Biochemist: The target is a Shewanella nuclease: MSDAVWYLYMIRCRQGQLYTGITTDIARRFKEHQTGGAKAAKYLKGKGPLKLCYQEQVGNHSAALKREIVVKKLNKNAKLALIQSDAS

The starting binder is an antibody Fv: VH: QVQLVQSGAEVKKPGASVKVSCKASGYTFTDYFLHWVRQAPGQGLEWVGWILIKYGSIFYAQKFRGRVTMTRDTSISTAYMELSRLRSDDTAVYYCARLPRRKVTKKKQKAPWGRGTLVTVSS VL: QAVLTQPPSVSGAPGQRVTISCTGSSSNIGAGEYVHWYQQLPGTAPKLLIYENNKRASGVPDRFSGSKSGTSASLAITGLQAEDEADYYCQSRVTLSSARVFGGGTQLTVL

Predicted starting complex, target first:
Amino acid sequence: MSDAVWYLYMIRCRQGQLYTGITTDIARRFKEHQTGGAKAAKYLKGKGPLKLCYQEQVGNHSAALKREIVVKKLNKNAKLALIQSDAS
Amino acid sequence: QVQLVQSGAEVKKPGASVKVSCKASGYTFTDYFLHWVRQAPGQGLEWVGWILIKYGSIFYAQKFRGRVTMTRDTSISTAYMELSRLRSDDTAVYYCARLPRRKVTKKKQKAPWGRGTLVTVSS
Amino acid sequence: QAVLTQPPSVSGAPGQRVTISCTGSSSNIGAGEYVHWYQQLPGTAPKLLIYENNKRASGVPDRFSGSKSGTSASLAITGLQAEDEADYYCQSRVTLSSARVFGGGTQLTVL
């Protein structure tokens, strides 16, 4: 059983599109997306430069999946408010 | 006037838990992150984590994951930090603070700190 | 984990200039993350002194200044005064993380 902590993160694309994902290792996952190979999300391919603009700790995988659903359903203004809160 | 008012000093035994409070006034509590930072006697500052007040989102320093829980009650503008399974090396002053955030204007940055809460862990 | 290295102590005579270094790495300062500086007078909470590398906080005299180059930052204090005797901390952010990191602190003594 994994004791890994899951994170939720958001990526901003060149044209301002926002991508939400979950992972146990944000640095690894972000570099996979930046590289654009088989491990990168299809939505992000060709949309660089990418910027990691938000992250939070969630907990176990089930909690992260639930949190991902909630965040993906936010409208763009609510997502931008979340991102600006992490700009400190 | 912007203020962060913390709960009083605590004395705990090893293995116990402590919950420190931080009441905010003079600004919109839900607009900011709140950070917790500790300082052992005679030592430097050590970042514990942050809570994003509006959503309750958290990010903890790796050292404290599994032992720290940060929460808030927006109805009374109060944040909390709970540290469990206390050890003698958890003895420190625990501060709540707003740390600097990016500003696009020339207005001076406000980054208030609480006065600190001394937590003493002794057998 | 990434740390910011500061000299444990520095000293200067009244009227002199002192600098306090803050050496990071490519995982924080070297990646372009901001550096902030705090002053802690004995028995008090830290107070923001410099933010975003070189911007002075409210009420901070212009004899305090900050700079950043490469993987390092520096706090300069000119016209040193007795009331400047305090501990000074730098702080930055770990790149690709939301973790914040403080320097170990520097005790400034005014001779």
């Amino acid at each position: 059983m994994s004791d890994a902590v899951w994170y939720l993160y958001m990526i901003r694309c060149r044209q301002g599109q926002l991508y939400t994902g979950i992972t146990t290792d944000i640095a690894r996952r972000f570099k996979e997306h930046q590289t654009g190979g088989a491990k990168a999300a299809k939505y992000l391919k060709g949309k660089g430069p990418l910027k990691l603009c938000y992250q939070e700790q969630v907990g176990n995988h089930s909690a992260a999946l639930k949190r991902e659903i909630v965040v993906k359903k936010l409208n763009k203004n609510a997502k931008l408010a979340l991102i600006q809160s992490d700009a400190s | 006037q912007v203020q962060l008012v913390q709960s009083g000093a605590e004395v705990k035994k090893p293995g116990a838990s402590v919950k420190v409070s931080c009441k905010a006034s003079g600004y919109t509590f839900t607009d900011y992150f709140l950070h917790w930072v500790r300082q052992a006697p005679g030592q430097g500052l050590e970042w514990v984590g942050w809570i994003l007040i509006k959503y309750g989102s958290i990010f903890y320093a790796q050292k404290f994951r599994g032992r720290v829980t940060m929460t808030r009650d927006t109805s009374i503008s109060t944040a909390y930090m709970e540290l469990s399974r206390l050890r003698s090396d958890d003895t420190a002053v625990y501060y709540c603070a707003r740390l600097p955030r990016r500003k696009v204007t020339k207005k001076k940055q406000k980054a208030p700190w609480g006065r600190g809460t001394l937590v003493t862990v002794s057998s | 984990q990434a740390v910011l290295t500061q000299p444990p102590s520095v000293s200067g005579a009244p009227g002199q200039r002192v600098t306090i270094s803050c050496t990071g790495s490519s995982s924080n300062i070297g990646a372009g993350e901001y550096v902030h500086w705090y002053q802690q007078l004995p028995g008090t909470a830290p107070k923001l002194l410099i933010y975003e590398n070189n911007k002075r906080a409210s009420g901070v005299p212009d004899r305090f200044s900050g700079s950043k180059s490469g993987t390092s930052a520096s706090l300069a204090i000119t016209g040193l005064q007795a009331e400047d005797e305090a501990d000074y901390y730098c702080q930055s952010r770990v790149t690709l993380s939301s973790a914040r990191v403080f320097g170990g602190g520097t005790q400034l003594t005014v001779l």

Where do they meet?

Structural biologist: CDR-H2 lies along the target strand carrying Gln55, Glu56 and Gln57. CDR-H1, CDR-H3 and CDR-L3 gather around the target's C-terminal end, Ser85 to Ser88, and CDR-L3 also reaches a patch near Phe30. All structures and binding outcomes here are computed, not measured. Binder residues are marked HC or LC for heavy or light chain, each numbered sequentially; unmarked residues are the target's. The parent is the best design so far.

Biochemist: What does LC Ser98Asp do?

Structural biologist: This CDR-L3 serine rests against Gln55 and hydrogen-bonds to Asp86. Predicted affinity decreases sharply, and the mutant has no reliable pose. A carboxylate probably repels Asp86 where the hydroxyl could donate a bond.

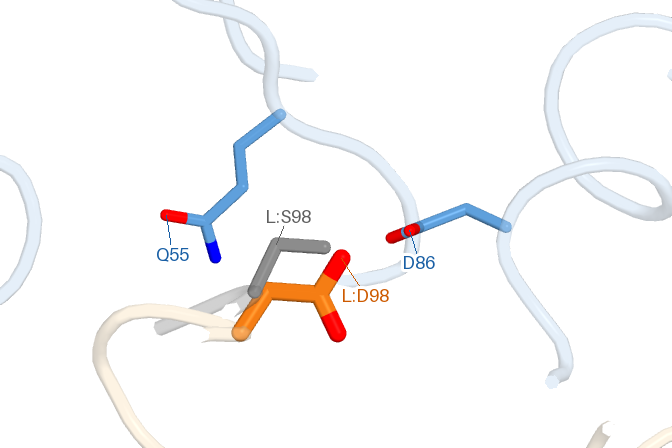
LC Ser98Asp is overlaid on the parent pose near Gln55 and Asp86, with the old side chain gray, the new one orange and target residues blue. Only one of the repeated predictions is pictured each time, with dashes for its possible hydrogen bonds; the description keeps to bonds found in a majority of the models.

Biochemist: And HC Tyr55Thr + HC Ile58Thr?

Structural biologist: In CDR-H2, the tyrosine leans on Leu82, while the isoleucine contacts Gln57 and pairs with it backbone to backbone. The modelled interaction gets much weaker, with no dependable placement. Both threonines offer less hydrophobic surface, but their effects cannot be separated.

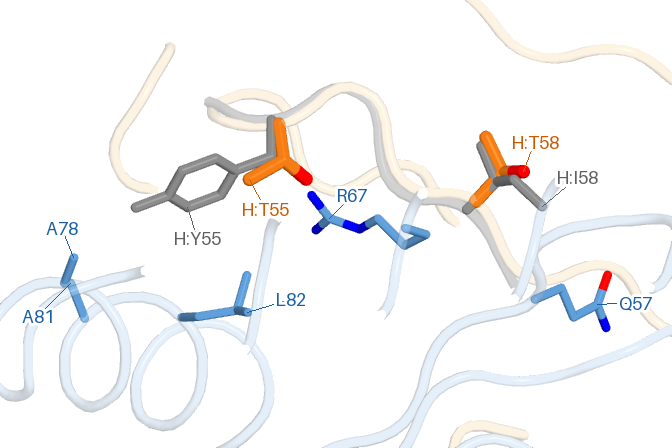
HC Tyr55Thr + HC Ile58Thr is overlaid on the parent pose near Gln57 and Leu82.

Biochemist: What about HC Phe33Asn?

Structural biologist: That CDR-H1 ring lies across Ser85 and Asp86. The substitution is strongly disfavored by the calculation, and the pose becomes uncertain. A small amide probably cannot replace the ring's broad packing face.

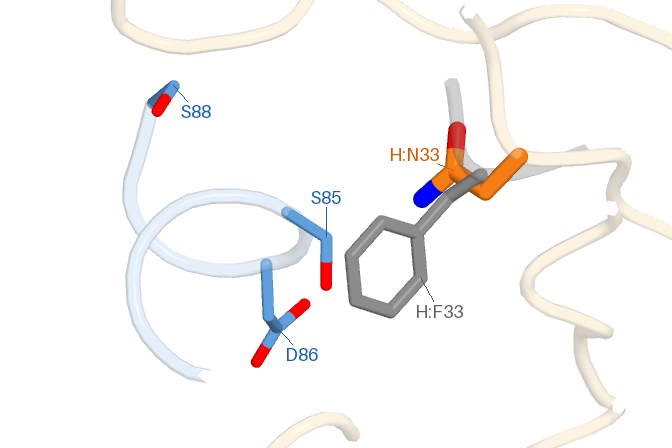
HC Phe33Asn is shown with Ser85, Asp86 and Ser88.

Biochemist: How does HC Phe33Leu + HC Tyr55Asn fare?

Structural biologist: The original rings cover Ser85, Asp86 and Leu82 between them. This pair is predicted to diminish binding greatly, leaving no trustworthy pose. Lost aromatic packing is a plausible cause, at either position or both.

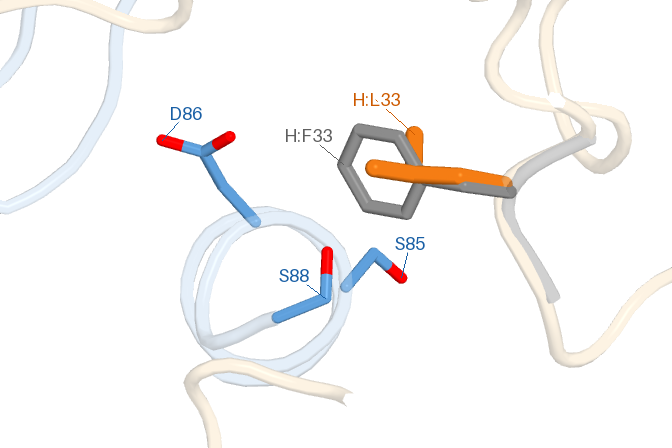
HC Phe33Leu is overlaid on the parent pose beside Ser85 and Asp86.

Biochemist: And LC Arg93His?

Structural biologist: This CDR-L3 arginine only grazes Asp86. The modelled interaction gets far weaker, and no clear pose emerges. So light a contact hardly explains that, though a shorter, mostly neutral histidine may lose attraction to the aspartate.

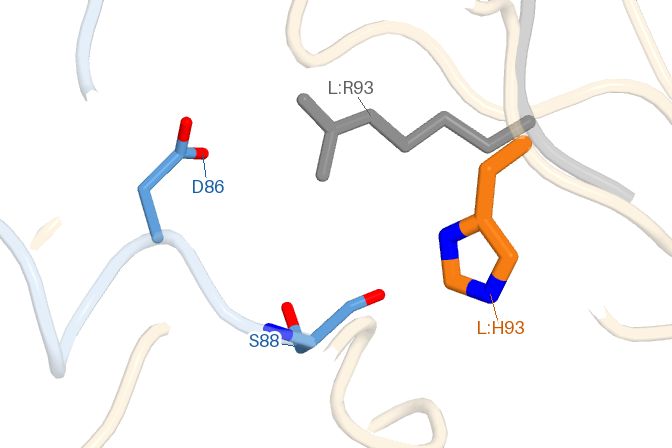
LC Arg93His is overlaid on the parent pose near Asp86 and Ser88.

Biochemist: What happens with HC Ser57Asp + LC Leu96Lys?

Structural biologist: The serine hydrogen-bonds to Glu56, and the leucine nestles against Ala27, Phe30 and Leu52. Predicted affinity decreases steeply, without a reliable pose. Either change could be responsible: one sets an acid beside an acid, the other a charge on a hydrophobic patch.

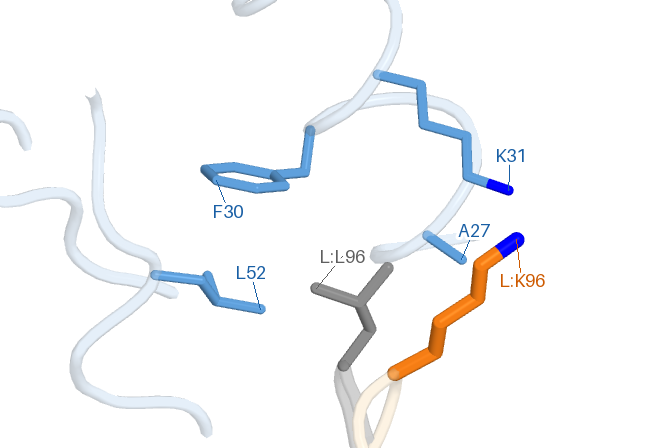
LC Leu96Lys is overlaid on the parent pose near Ala27, Phe30 and Leu52.

Biochemist: And HC Leu52Ser?

Structural biologist: This CDR-H2 leucine sits against Ser85. The mutant is heavily disfavored by the calculation and cannot be placed with confidence. Serine is probably too short to fill the space against that helix.

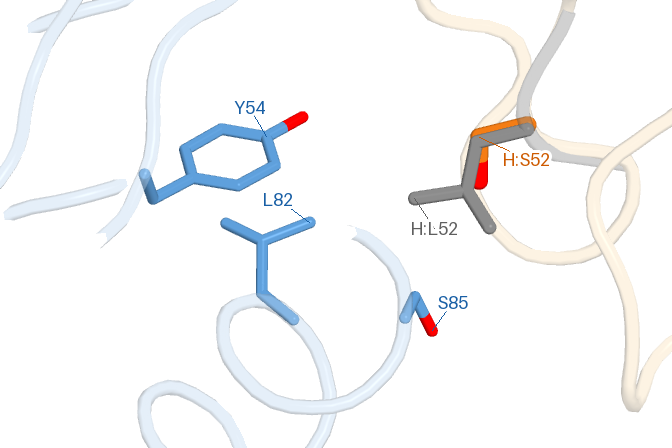
HC Leu52Ser is overlaid on the parent pose near Tyr54, Leu82 and Ser85.

Biochemist: What does HC Phe33Ile do?

Structural biologist: Again the ring over Ser85 and Asp86 is replaced. Predicted affinity decreases, less severely than with asparagine, and the pose is uncertain. Hydrophobicity may count for something, but a branched chain seems a poor match for a flat ring.

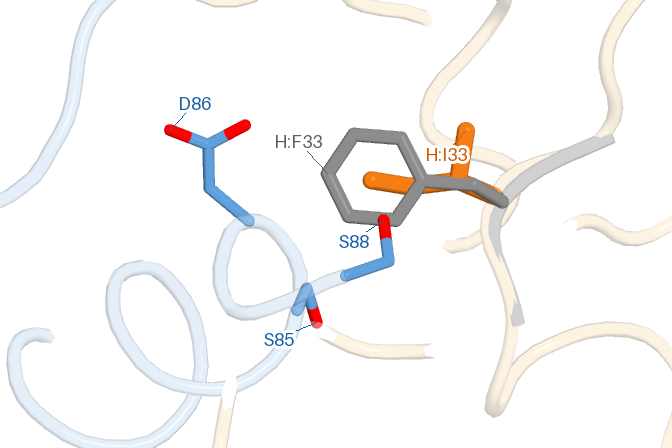
HC Phe33Ile is overlaid on the parent pose beside Ser85 and Asp86.

Biochemist: How about LC Ser97His?

Structural biologist: The serine just brushes Gln55. Predicted affinity is essentially unchanged, so the parent stays. Histidine also brushes Gln55, suggesting room at this edge. Nearby changes may cancel: for example, LC Arg93 gains a hydrogen bond to Ser88, while LC Ser98 loses its bond to Asp86.

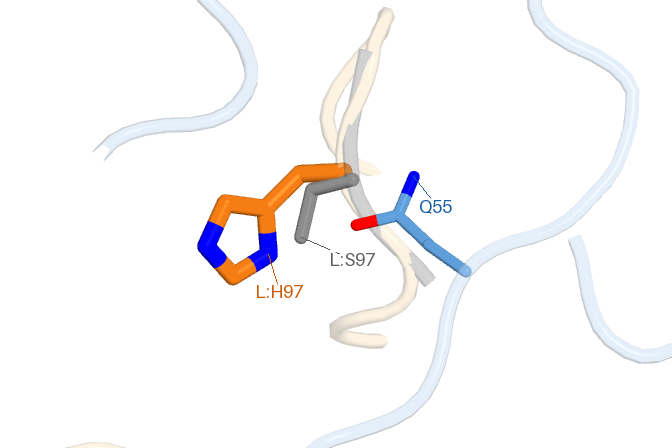
LC Ser97His is shown beside Gln55.

Biochemist: And HC Phe33Tyr + LC Arg100Thr?

Structural biologist: The phenylalanine covers Ser85 and Asp86, and the CDR-L3 arginine hydrogen-bonds to Ser88. The modelled interaction gets much weaker, with no settled pose. The added hydroxyl might crowd the site, or the arginine's reach and charge might be missed.

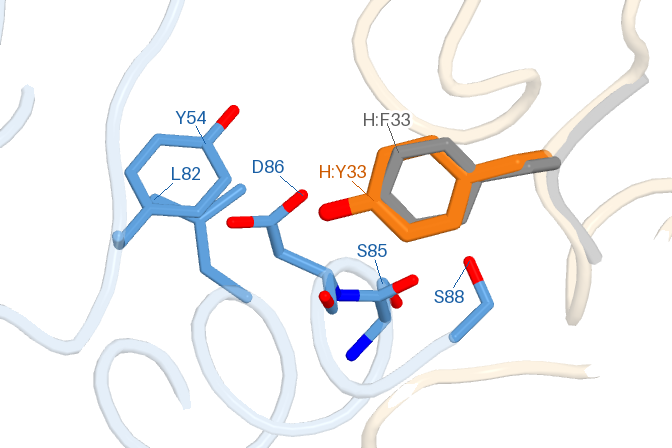
HC Phe33Tyr is overlaid on the parent pose near Tyr54, Ser85 and Asp86.

Biochemist: What about HC Leu34Ile?

Structural biologist: This CDR-H1 leucine makes no consistent contact with the target. The substitution is predicted to boost binding greatly, and the mutant becomes the parent. Isoleucine makes none either, but HC Arg102 gains a backbone hydrogen bond to Ser88, while LC Arg100 loses a bond there. Altered packing within the antibody may reposition the loops, though the contacts do not explain so large an effect.

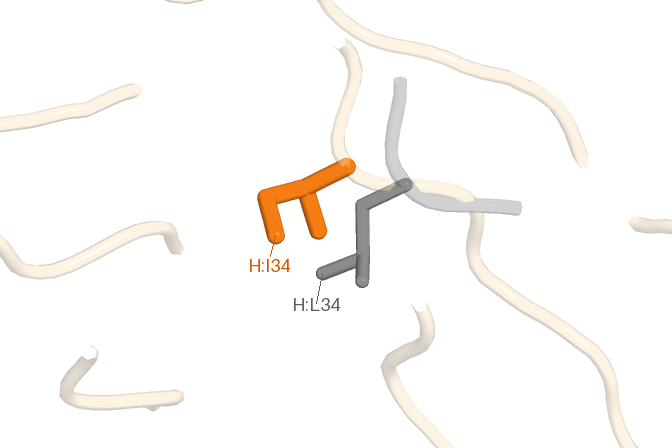
HC Leu34Ile is shown with no target residue close enough to draw.

Biochemist: How does HC Ser57Gln fare?

Structural biologist: In this parent, the serine hydrogen-bonds to both Glu56 and Arg67. Predicted affinity decreases sharply. The binder adopts a different pose, with glutamine against Leu74. The longer side chain probably cannot fit the serine's polar niche.

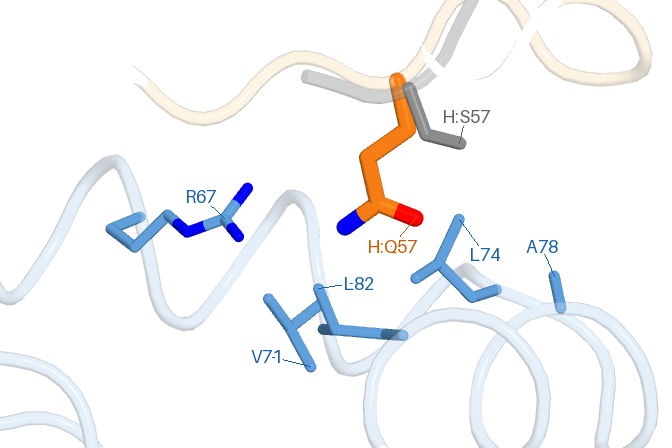
HC Ser57Gln is shown near Arg67 and Leu74, with the parent overlaid on the mutant pose.

Biochemist: And HC Lys103Glu + LC Ala31Gly?

Structural biologist: Neither the CDR-H3 lysine nor the CDR-L1 alanine steadily touches the target. The pair is favored by the calculation, and both are carried forward. Glutamate skims Gln84, HC Arg101 settles against Gln84 and Ser85, and the backbone bond of HC Arg102 moves from Ser88 to Gln84. Reversing a charge may ease repulsion within this very basic loop, but the glycine could also contribute.

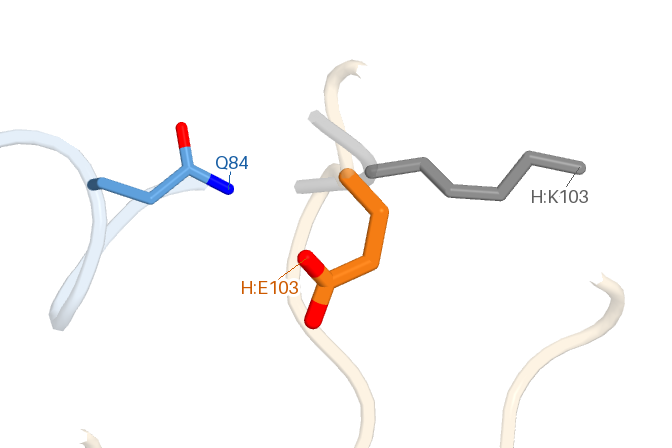
HC Lys103Glu is shown beside Gln84.

Biochemist: What happens with HC Ile58Pro + LC Ser98Ala?

Structural biologist: The isoleucine pairs with the Gln57 backbone; the serine contacts Gln55 and bonds to Asp86. Together the substitutions are predicted to diminish binding severely, and no reliable pose remains. Proline lacks a backbone NH and distorts strands, while alanine lacks the hydroxyl, so either could break a hydrogen bond.

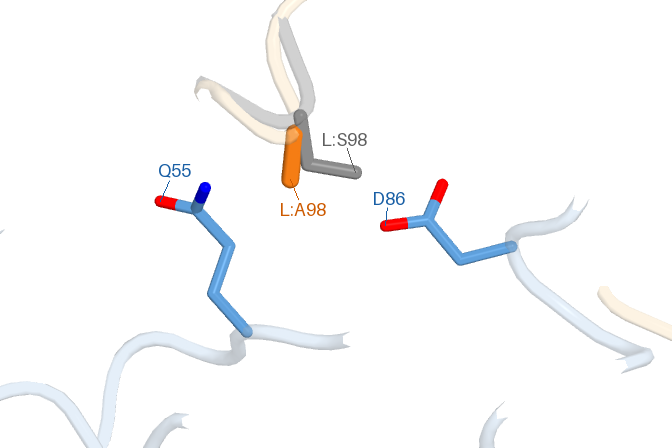
LC Ser98Ala is overlaid on the parent pose near Gln55 and Asp86.

Biochemist: And LC Arg93Asn + LC Arg100Asn?

Structural biologist: Both arginines now form salt bridges with Asp86, and LC Arg93 also bonds to its backbone and touches Ser88. The modelled interaction gets far weaker. Neither asparagine keeps hold of the target, and HC Arg102 and LC Tyr34 lose contacts too, although LC Ser98 gains a bond to the Gln55 backbone. Positive charge around Asp86 probably anchors this region.

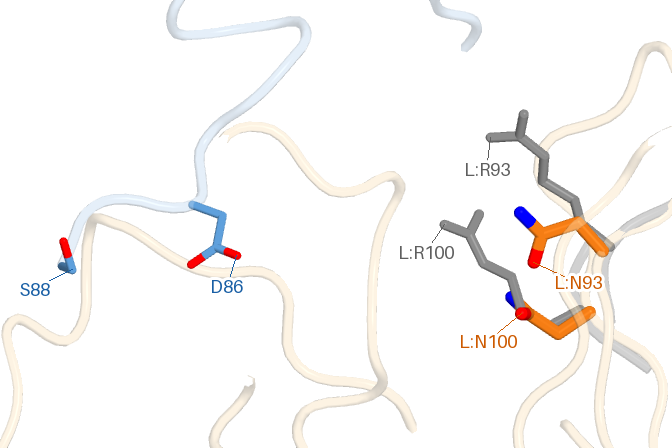
LC Arg93Asn + LC Arg100Asn is shown with Asp86 and Ser88.

Biochemist: What does HC Glu103Tyr do?

Structural biologist: The glutamate only skims Gln84. Tyrosine is strongly disfavored by the calculation. Its ring presses against Gln84, but HC Arg101 and HC Arg102 lose contacts there, and LC Tyr34 leaves Ser88. The bulkier residue seems to gain its contact at its neighbours' expense.

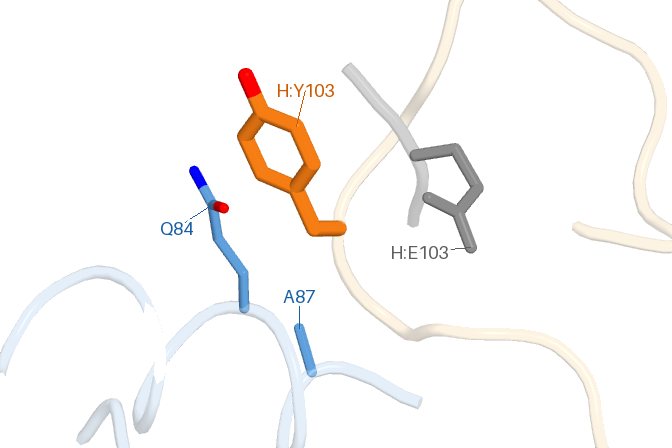
HC Glu103Tyr is shown near Gln84 and Ala87, with the parent overlaid on the mutant pose.

Biochemist: How about HC Val104Lys?

Structural biologist: This CDR-H3 valine makes glancing contact with Gln84. Predicted affinity increases, making this mutant the parent. Lysine has no lasting target contact, but HC Arg102 now rests on Ser88 and bonds to its backbone, despite approaching the like-charged Lys51. A side chain comfortable in water may let the loop sit better.

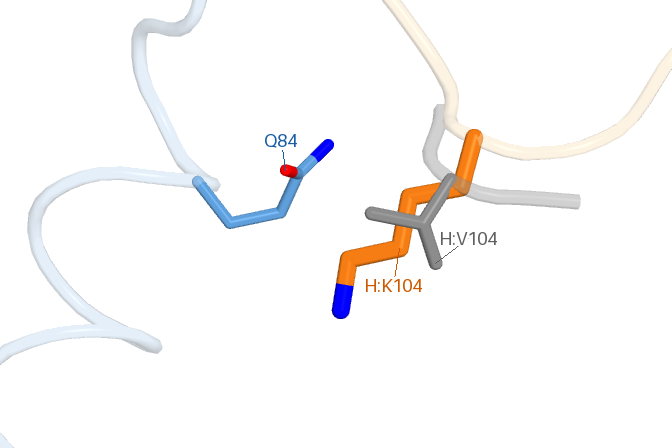
HC Val104Lys is shown near Gln84.

Biochemist: And LC Ser97Ala?

Structural biologist: The serine still brushes Gln55. The modelled interaction gets weaker, so serine stays. Alanine keeps that light touch, but HC Arg102 loses its hold on Ser88. Since histidine is tolerated in an earlier parent, polarity here may help indirectly; the local contacts offer no explanation.

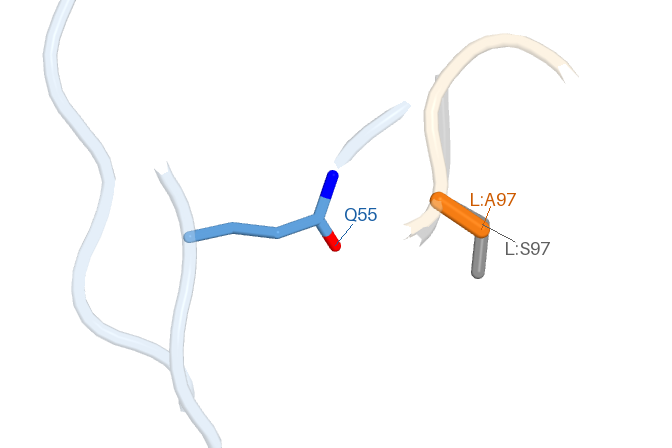
LC Ser97Ala is shown beside Gln55.

Biochemist: Which design ranks highest overall?

Structural biologist: The one carrying HC Leu34Ile + HC Lys103Glu + HC Val104Lys + LC Ala31Gly. Its predicted affinity is far above that of the start, and its interface is confidently modelled. Its sequence is: VH: QVQLVQSGAEVKKPGASVKVSCKASGYTFTDYFIHWVRQAPGQGLEWVGWILIKYGSIFYAQKFRGRVTMTRDTSISTAYMELSRLRSDDTAVYYCARLPRREKTKKKQKAPWGRGTLVTVSS VL: QAVLTQPPSVSGAPGQRVTISCTGSSSNIGGGEYVHWYQQLPGTAPKLLIYENNKRASGVPDRFSGSKSGTSASLAITGLQAEDEADYYCQSRVTLSSARVFGGGTQLTVL

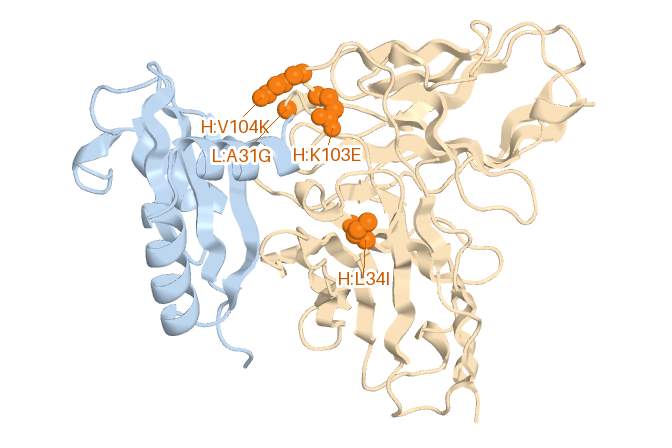
The whole final complex shows the target in pale blue and the binder in pale orange, with side chains that differ from the start as orange spheres.

Biochemist: So what does this target want from a binder?

Structural biologist: The predictions favor close packing on the C-terminal helix, from the flat ring of HC Phe33 and the bulk of HC Leu52. Around Asp86 they favor positive charge and a hydrogen-bond donor, supplied by LC Arg93, LC Arg100 and LC Ser98. Along the strand, small, polar HC Ser57 fits between Glu56 and Arg67, and HC Ile58 pairs with the Gln57 backbone. HC Tyr55 covers Leu82, and LC Leu96 covers the hydrophobic patch at Phe30. The evidence for HC Tyr55, HC Ile58, LC Leu96 and LC Arg100 comes only from contacts and paired substitutions, while the strand-packing rings of HC Trp50 and HC Phe59 are untested.

The calculations disfavor an acid facing Asp86, shrinking the packing residues, and added bulk at HC 57 or a ring at HC 103. Less certainly, they disfavor an acid beside Glu56, charge on the hydrophobic patch and proline in the paired strand. The favored substitutions all lie where direct contact is slight or absent, so the predictions favor keeping the core intact and adjusting supporting residues that appear to seat CDR-H3 against Gln84 through Ser88.